# Substitutions in a nanobody against a transglycosylase SLT domain protein

Our target is a transglycosylase SLT domain-containing protein from Actinomycetota, and the sequence we use may be just one domain of it. The site combines a largely hydrophobic patch, contributed mostly by helices, with a neighboring loop that offers backbone and side-chain partners for hydrogen bonds.

Here is the target: MRNISIKQEPFTLEQLVNRYFAAEDRAWALQVVWCESRSEPDSIGNTDINKASGASGWFQHLPKFWEERTIAAGIPGANILDPIAQMTVAAYLLYETPQGSGHWYPSEHCWR

And here is the starting nanobody: EVQLVESGGGLVQAGGSLRLSCVASGISISNNLMAWYRQPPGNERDWVATISRKTTVYADSVKGRFTVSRDNAKNTLYLQMNSLEPEDTATYYCWDIFNNIWGQGTLVTVSS

Backbone model:
Amino acid sequence: MRNISIKQEPFTLEQLVNRYFAAEDRAWALQVVWCESRSEPDSIGNTDINKASGASGWFQHLPKFWEERTIAAGIPGANILDPIAQMTVAAYLLYETPQGSGHWYPSEHCWR
Amino acid sequence: EVQLVESGGGLVQAGGSLRLSCVASGISISNNLMAWYRQPPGNERDWVATISRKTTVYADSVKGRFTVSRDNAKNTLYLQMNSLEPEDTATYYCWDIFNNIWGQGTLVTVSS
Repeated sequence: MRNISIKQEPFTLEQLVNRYFAAEDRAWALQVVWCESRSEPDSIGNTDINKASGASGWFQHLPKFWEERTIAAGIPGANILDPIAQMTVAAYLLYETPQGSGHWYPSEHCWR
Repeated sequence: EVQLVESGGGLVQAGGSLRLSCVASGISISNNLMAWYRQPPGNERDWVATISRKTTVYADSVKGRFTVSRDNAKNTLYLQMNSLEPEDTATYYCWDIFNNIWGQGTLVTVSS
């Protein structure tokens, strides 16, 4: 087995959005993240937690639903603040649930 | 080429211990969202544990007996299995969730 040089730098918000969202949804996803957590495209993570609801991270995912949503998205046990988990569950909510972008309705005045 | 290779499986008596290794090549698994799954003979693949950056969550059936750890210098994920029971008999797989890469699996057989 050969050792291959592996890039060790963390992925940015924009890089992960490009990977998890279809081209037509990428601008929306970046805007939702800015609205929810004020994160810019070069962010490498976000640990913001809303004191009242517990909403966490880039997309402000709700801990109340986190366990069931990680199971449904195929990543049970993933930490809510993990950048990959943030993306995986956000993409699941947009593309695989009937509510779609409605999951972020309270901030609709910002990202619409 | 990107791959994950599990090893360390074998035959062990009930109550015994094994440590499984998952060695990554072609990618870095440092801080990656990773999971262990197992497939008992004739059954579906079952979730065992998920490791996020610094947190690990376990399936109820293995909690307290199994421990996941990661050695970033060796690019290796470990599963320490203690107090093994015959019901733990399965092929064990590691999964890099971001890269969507599975290993080939390593067989663990726990005898009475």

Numbering runs sequentially along each chain and follows no antibody scheme. Nothing here is measured: the structures are predictions, and every change in binding is a computational model's assessment of them.

At the start, the binder's CDR3 meets the hydrophobic patch through I97 and F98. Its framework residue W47, along with T50, S52, T55 and V57 in CDR2, lines the target loop from P76 to N79. In CDR1, L33 rests against target A78, D82 and I84, and S28 against target Q8. We compare each variant with the parent sequence, meaning the best design so far.

## Variant 1: N99H

We begin in CDR3, where binder N99 only grazes target R19. With histidine here, the nanobody is expected to be a much weaker binder, and the model cannot place it reliably. The ring may be too bulky, but so faint a contact hardly explains the loss.

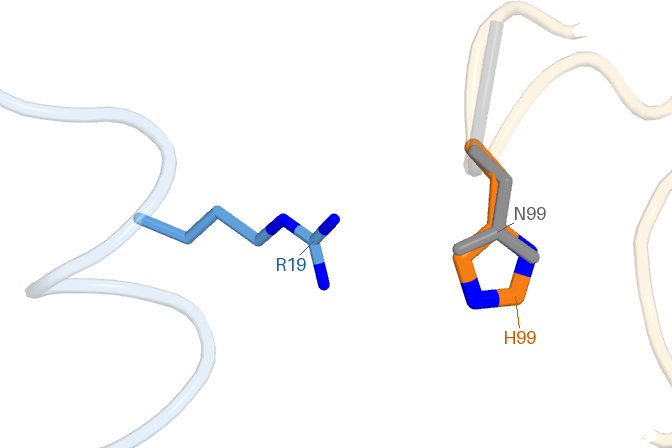
N99H is overlaid on the parent's pose beside target R19, with the old side chain gray, the new one orange and target residues blue. These views use one predicted model apiece and draw its polar contacts as dashes; only those that persist from model to model count as bonds in the text.

## Variant 2: I97V

Binder I97, also in CDR3, leans against target I75, and valine shortens it by one carbon. We expect a far weaker binder, with no dependable docking arrangement. That carbon probably completes a snug hydrophobic fit.

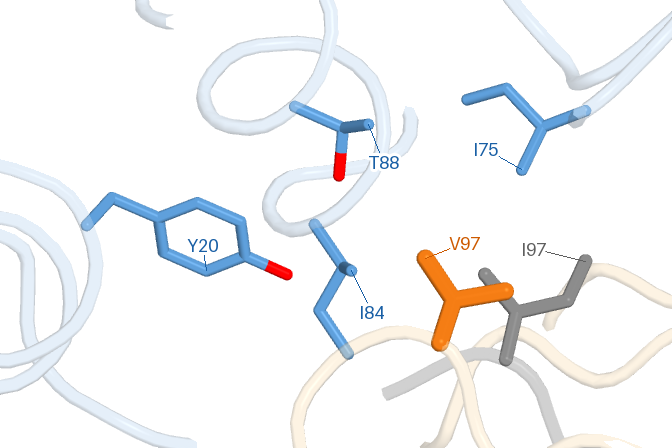
I97V is shown with target Y20, I75, I84 and T88.

## Variant 3: K54G

In CDR2, binder K54 makes no lasting contact with the target, and glycine removes its side chain. This variant is expected to be a stronger binder, and it becomes the parent sequence.

G54 has no steady contact either, but its neighbors gain some. Binder S52 now touches target A78 and hydrogen-bonds to D82, while binder R53 settles against that same aspartate. Glycine's backbone freedom plausibly lets CDR2 sit closer to the target loop.

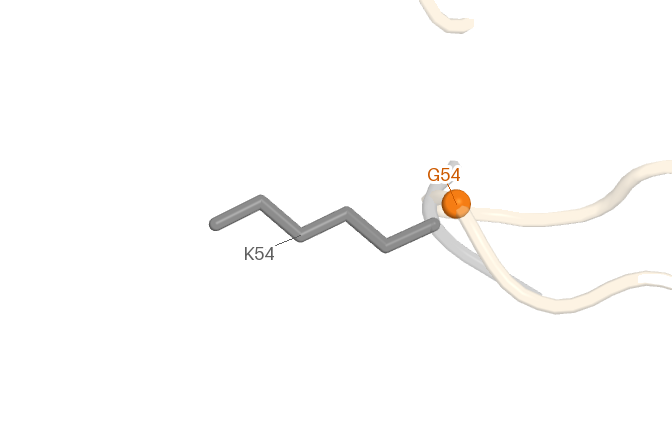
K54G is shown with no target residue near enough to draw.

## Variant 4: F98V

Binder F98 sits among target F11, L16, R19, Y20 and I84, and its backbone hydrogen-bonds to R19. Putting valine here is expected to give a much weaker binder, and no convincing complex emerges. Valine is hydrophobic too, but it is probably too short to cover the surface that the aromatic ring spans.

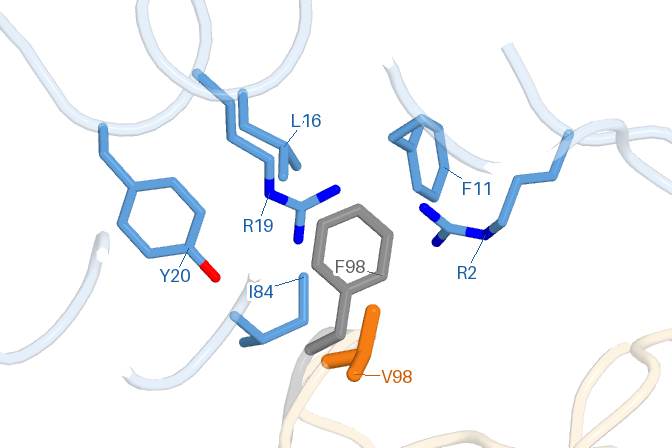
F98V is overlaid on the parent's pose among target F11, L16, R19, Y20 and I84.

## Variant 5: G26D

Over in CDR1, binder G26 brushes target I4, and aspartate adds a negative charge. Predicted binding is about the same, so we keep the parent sequence. D26 skims target R2, N3 and S5, while a hydrogen bond from binder W47 to the target's P76 backbone disappears. Such glancing contacts near the target's N-terminus seem to count for little.

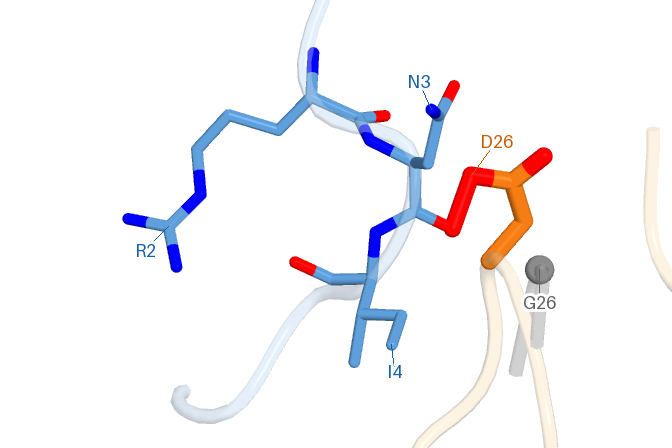
G26D is shown beside target R2, N3 and I4.

## Variant 6: F98P

We return to binder F98, with its ring in the hydrophobic patch and its backbone bonded to target R19, and try proline. A far weaker binder is expected, and its position on the target is uncertain. Like valine, proline lacks the large aromatic surface, which is the likely shared problem. It may also distort the CDR3 backbone.

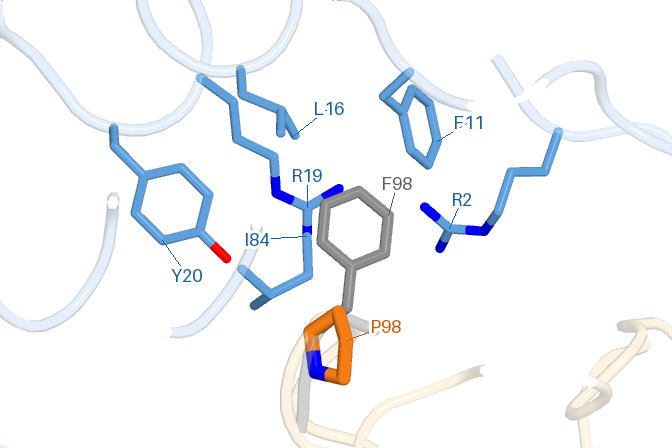
F98P is overlaid on the parent's pose among target F11, L16, R19, Y20 and I84.

## Variant 7: N32H

Binder N32 in CDR1 has no consistent partner on the target. The histidine variant is expected to be a much weaker binder and cannot be docked with confidence. The contacts don't explain this, though the asparagine might help shape its own loop.

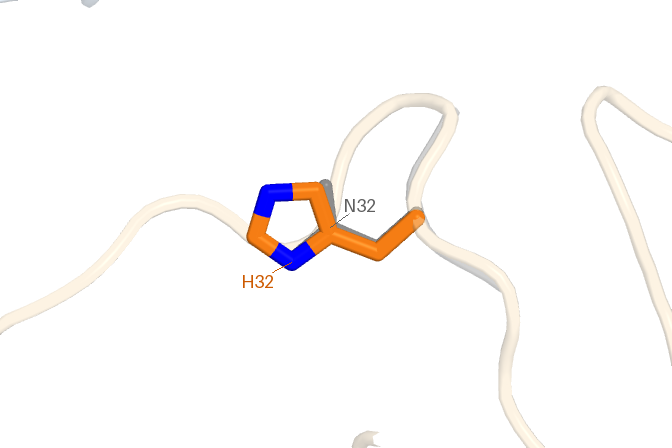
N32H is overlaid on the parent's pose, with no target residue close enough to draw.

## Variant 8: N99Q

Glutamine keeps the amide of binder N99, which lightly touches target R19, and extends it by one carbon. Our expectation is a far weaker binder, without a settled binding mode. Keeping the amide is apparently not enough, so length or local geometry may matter.

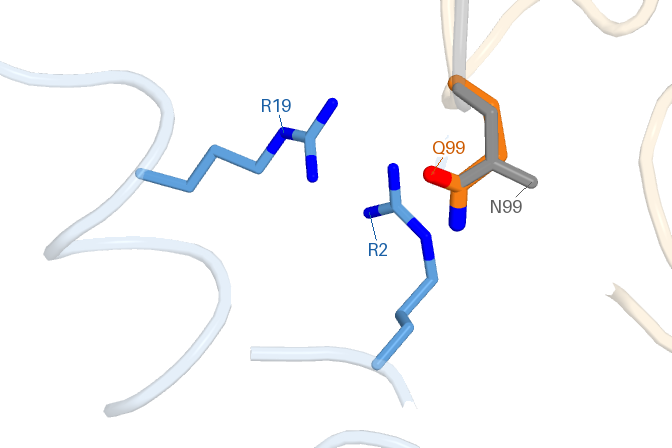
N99Q is overlaid on the parent's pose near target R2 and R19.

## Variant 9: S52F

Binder S52 nestles against target A78 and N79, hydrogen-bonding to the N79 backbone and to D82. Phenylalanine here is expected to make a much weaker binder, for which the model finds no reliable placement. The substitution removes the hydroxyl and probably crowds the target loop as well.

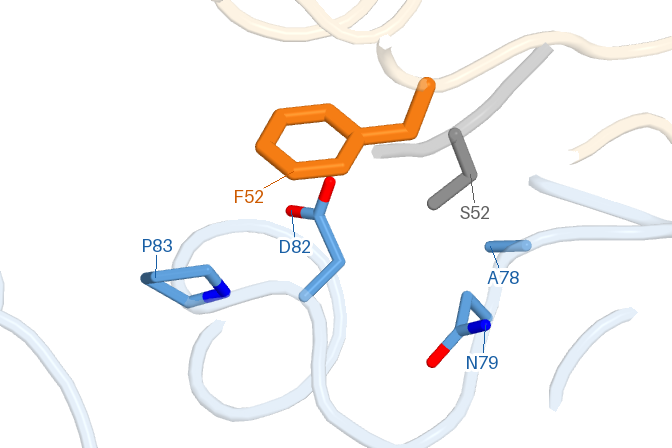
S52F is overlaid on the parent's pose with target A78, N79, D82 and P83.

## Variant 10: S52G

Now glycine replaces the same serine, removing the side chain that faces target A78, N79 and D82. This too is expected to be a far weaker binder, with an unresolved pose. Since glycine cannot crowd anything, the two results suggest that serine's small, hydrogen-bonding side chain is itself valuable.

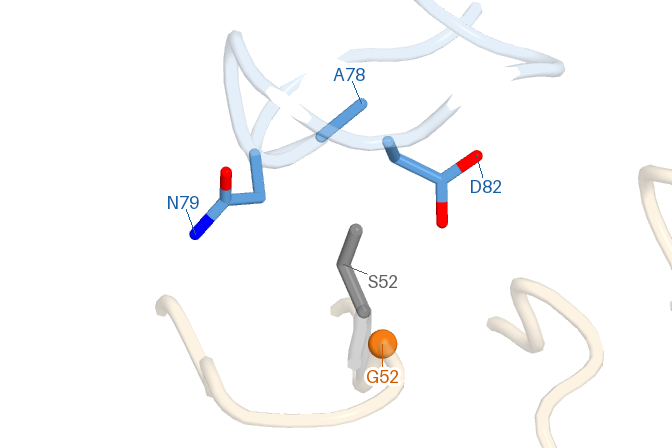
S52G is overlaid on the parent's pose with target A78, N79 and D82.

## Variant 11: T50G

Nearby, binder T50 hydrogen-bonds to the backbone of target P76 and lies against G77. Cutting it back to glycine leaves what is expected to be a much weaker binder. The model offers no trustworthy complex, plausibly because both the bond and the close fit are gone.

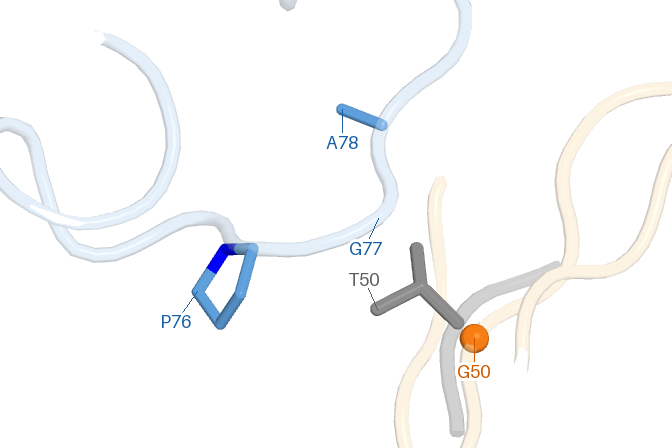
T50G is overlaid on the parent's pose beside target P76, G77 and A78.

## Variant 12: S28I

In the current parent sequence, binder S28 in CDR1 has no stable target contact. With isoleucine, the nanobody is expected to be a weaker binder. I28 does reach target I6 and Q8, while binder W47 loses its bond to the P76 backbone. G26D lost that bond without a net penalty, so the cause is unclear, but added contacts evidently need not improve a design.

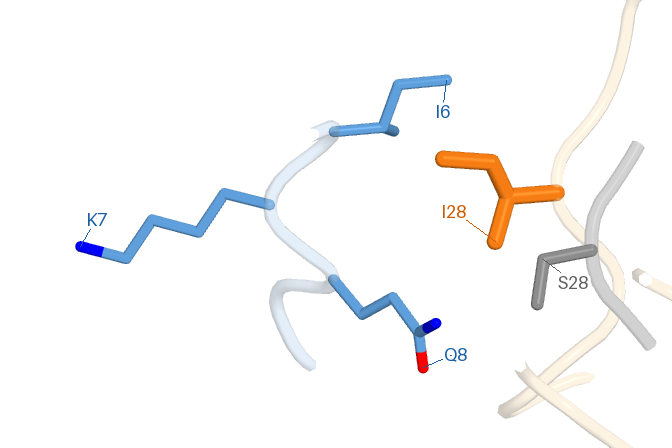
S28I is shown with target I6, K7 and Q8.

## Variant 13: L33R

Binder L33 lies against target A78 and I84, where the loop meets the hydrophobic patch. Arginine is expected to yield a far weaker binder, one with no well-defined orientation. A long, charged side chain is probably hard to bury against these nonpolar residues.

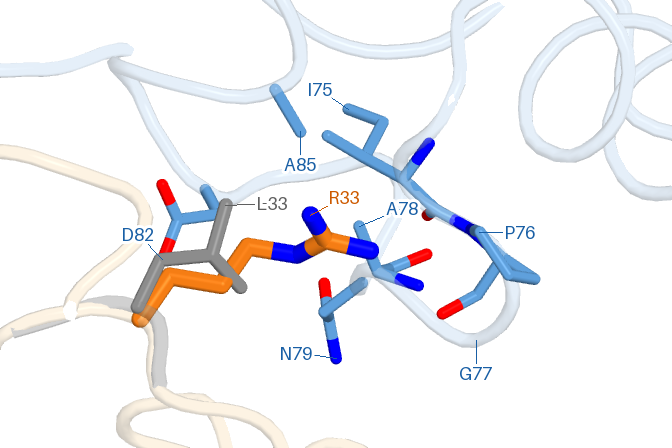
L33R is overlaid on the parent's pose with target I75 through N79, D82 and A85.

## Variant 14: N99K

Lysine brings a positive charge to binder position 99, where asparagine just reaches target R19. We expect a much weaker binder, and the predicted complex is unreliable. Repulsion from R19 could contribute, but neutral glutamine also fared badly. Histidine, glutamine and lysine are all larger than asparagine, which points toward a constraint on size or loop shape.

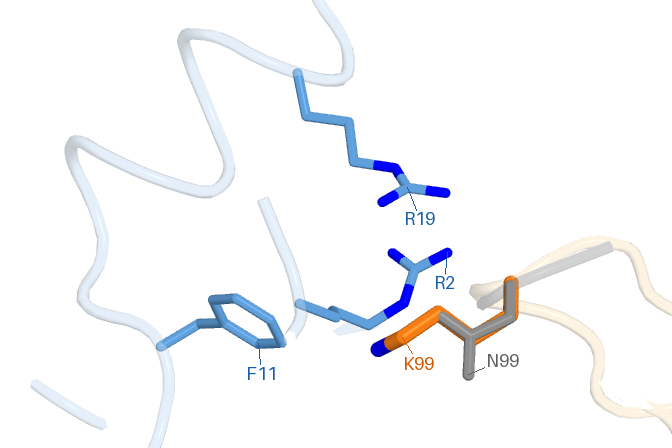
N99K is overlaid on the parent's pose near target R2, F11 and R19.

## Variant 15: R53Y

In CDR2, binder R53 hydrogen-bonds to the backbone of target L81 and rests against D82. With tyrosine in its place, the nanobody is expected to be a much stronger binder. This variant, which also carries K54G, becomes the parent sequence.

Y53 lies across target N79, L81, D82 and P83. The arginine's hydrogen bond is gone, as is the one from binder W47 to target P76. A broad, flat ring fitted against the loop and its proline probably more than repays those losses.

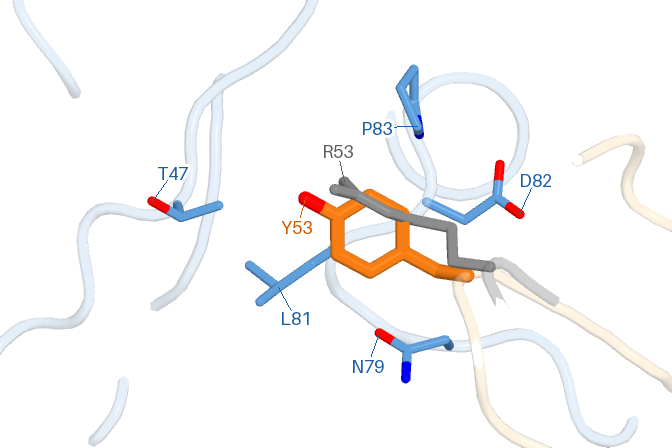
R53Y is shown with target T47, N79, L81, D82 and P83.

## Variant 16: T50F

Phenylalanine now replaces binder T50, which touches target G77 and bonds to the P76 backbone. The result is expected to be a far weaker binder, with no credible pose, so the parent sequence stays. Both removing and enlarging this side chain are costly, suggesting a need for threonine's hydroxyl and compact size.

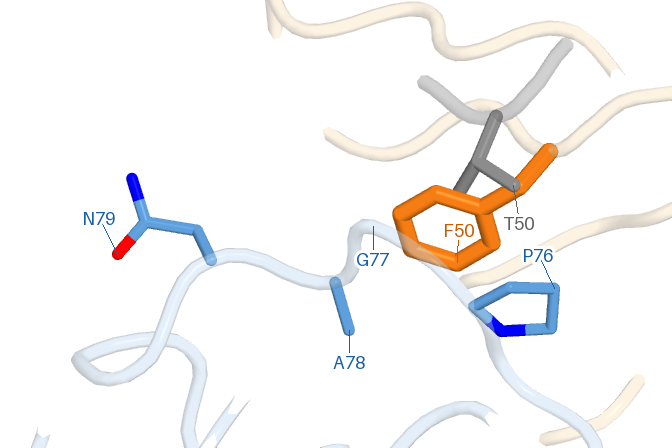
T50F is shown beside target P76, G77, A78 and N79.

## The design with K54G and R53Y

The best design overall carries K54G and R53Y. Its interface is confidently predicted, and it is expected to be a much stronger binder than the starting nanobody.

Here is its sequence: EVQLVESGGGLVQAGGSLRLSCVASGISISNNLMAWYRQPPGNERDWVATISYGTTVYADSVKGRFTVSRDNAKNTLYLQMNSLEPEDTATYYCWDIFNNIWGQGTLVTVSS

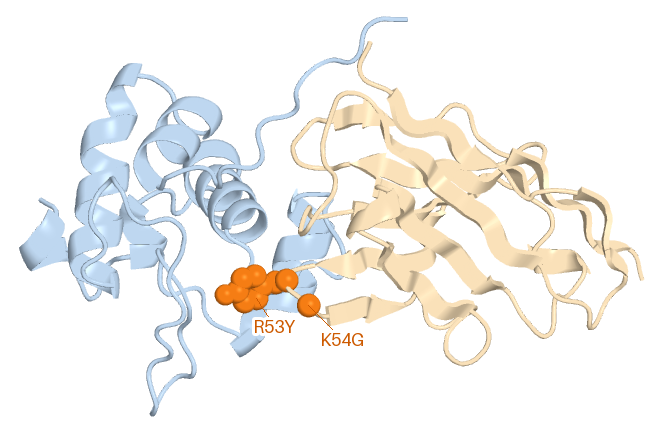
The whole final complex shows the target in pale blue and the binder in pale orange, with orange spheres marking the R53Y and K54G substitutions.

So what does this target want? At its hydrophobic patch, the predictions favor a large aromatic at binder position 98, supported by the nonpolar I97 and L33. Along its loop, they favor small hydroxyl side chains at binder positions 50 and 52, tyrosine at 53 and glycine at 54. Binder W47, T55 and V57 also contact that loop, though no variant tests them.

The predictions argue against shrinking F98 or I97, putting arginine at 33, or trading T50 or S52 for glycine or a bulky ring. They show no reward for the CDR1 substitutions that reach toward the target's N-terminus. They also favor keeping binder N32 and N99, which touch little or nothing yet tolerate none of the larger replacements tried.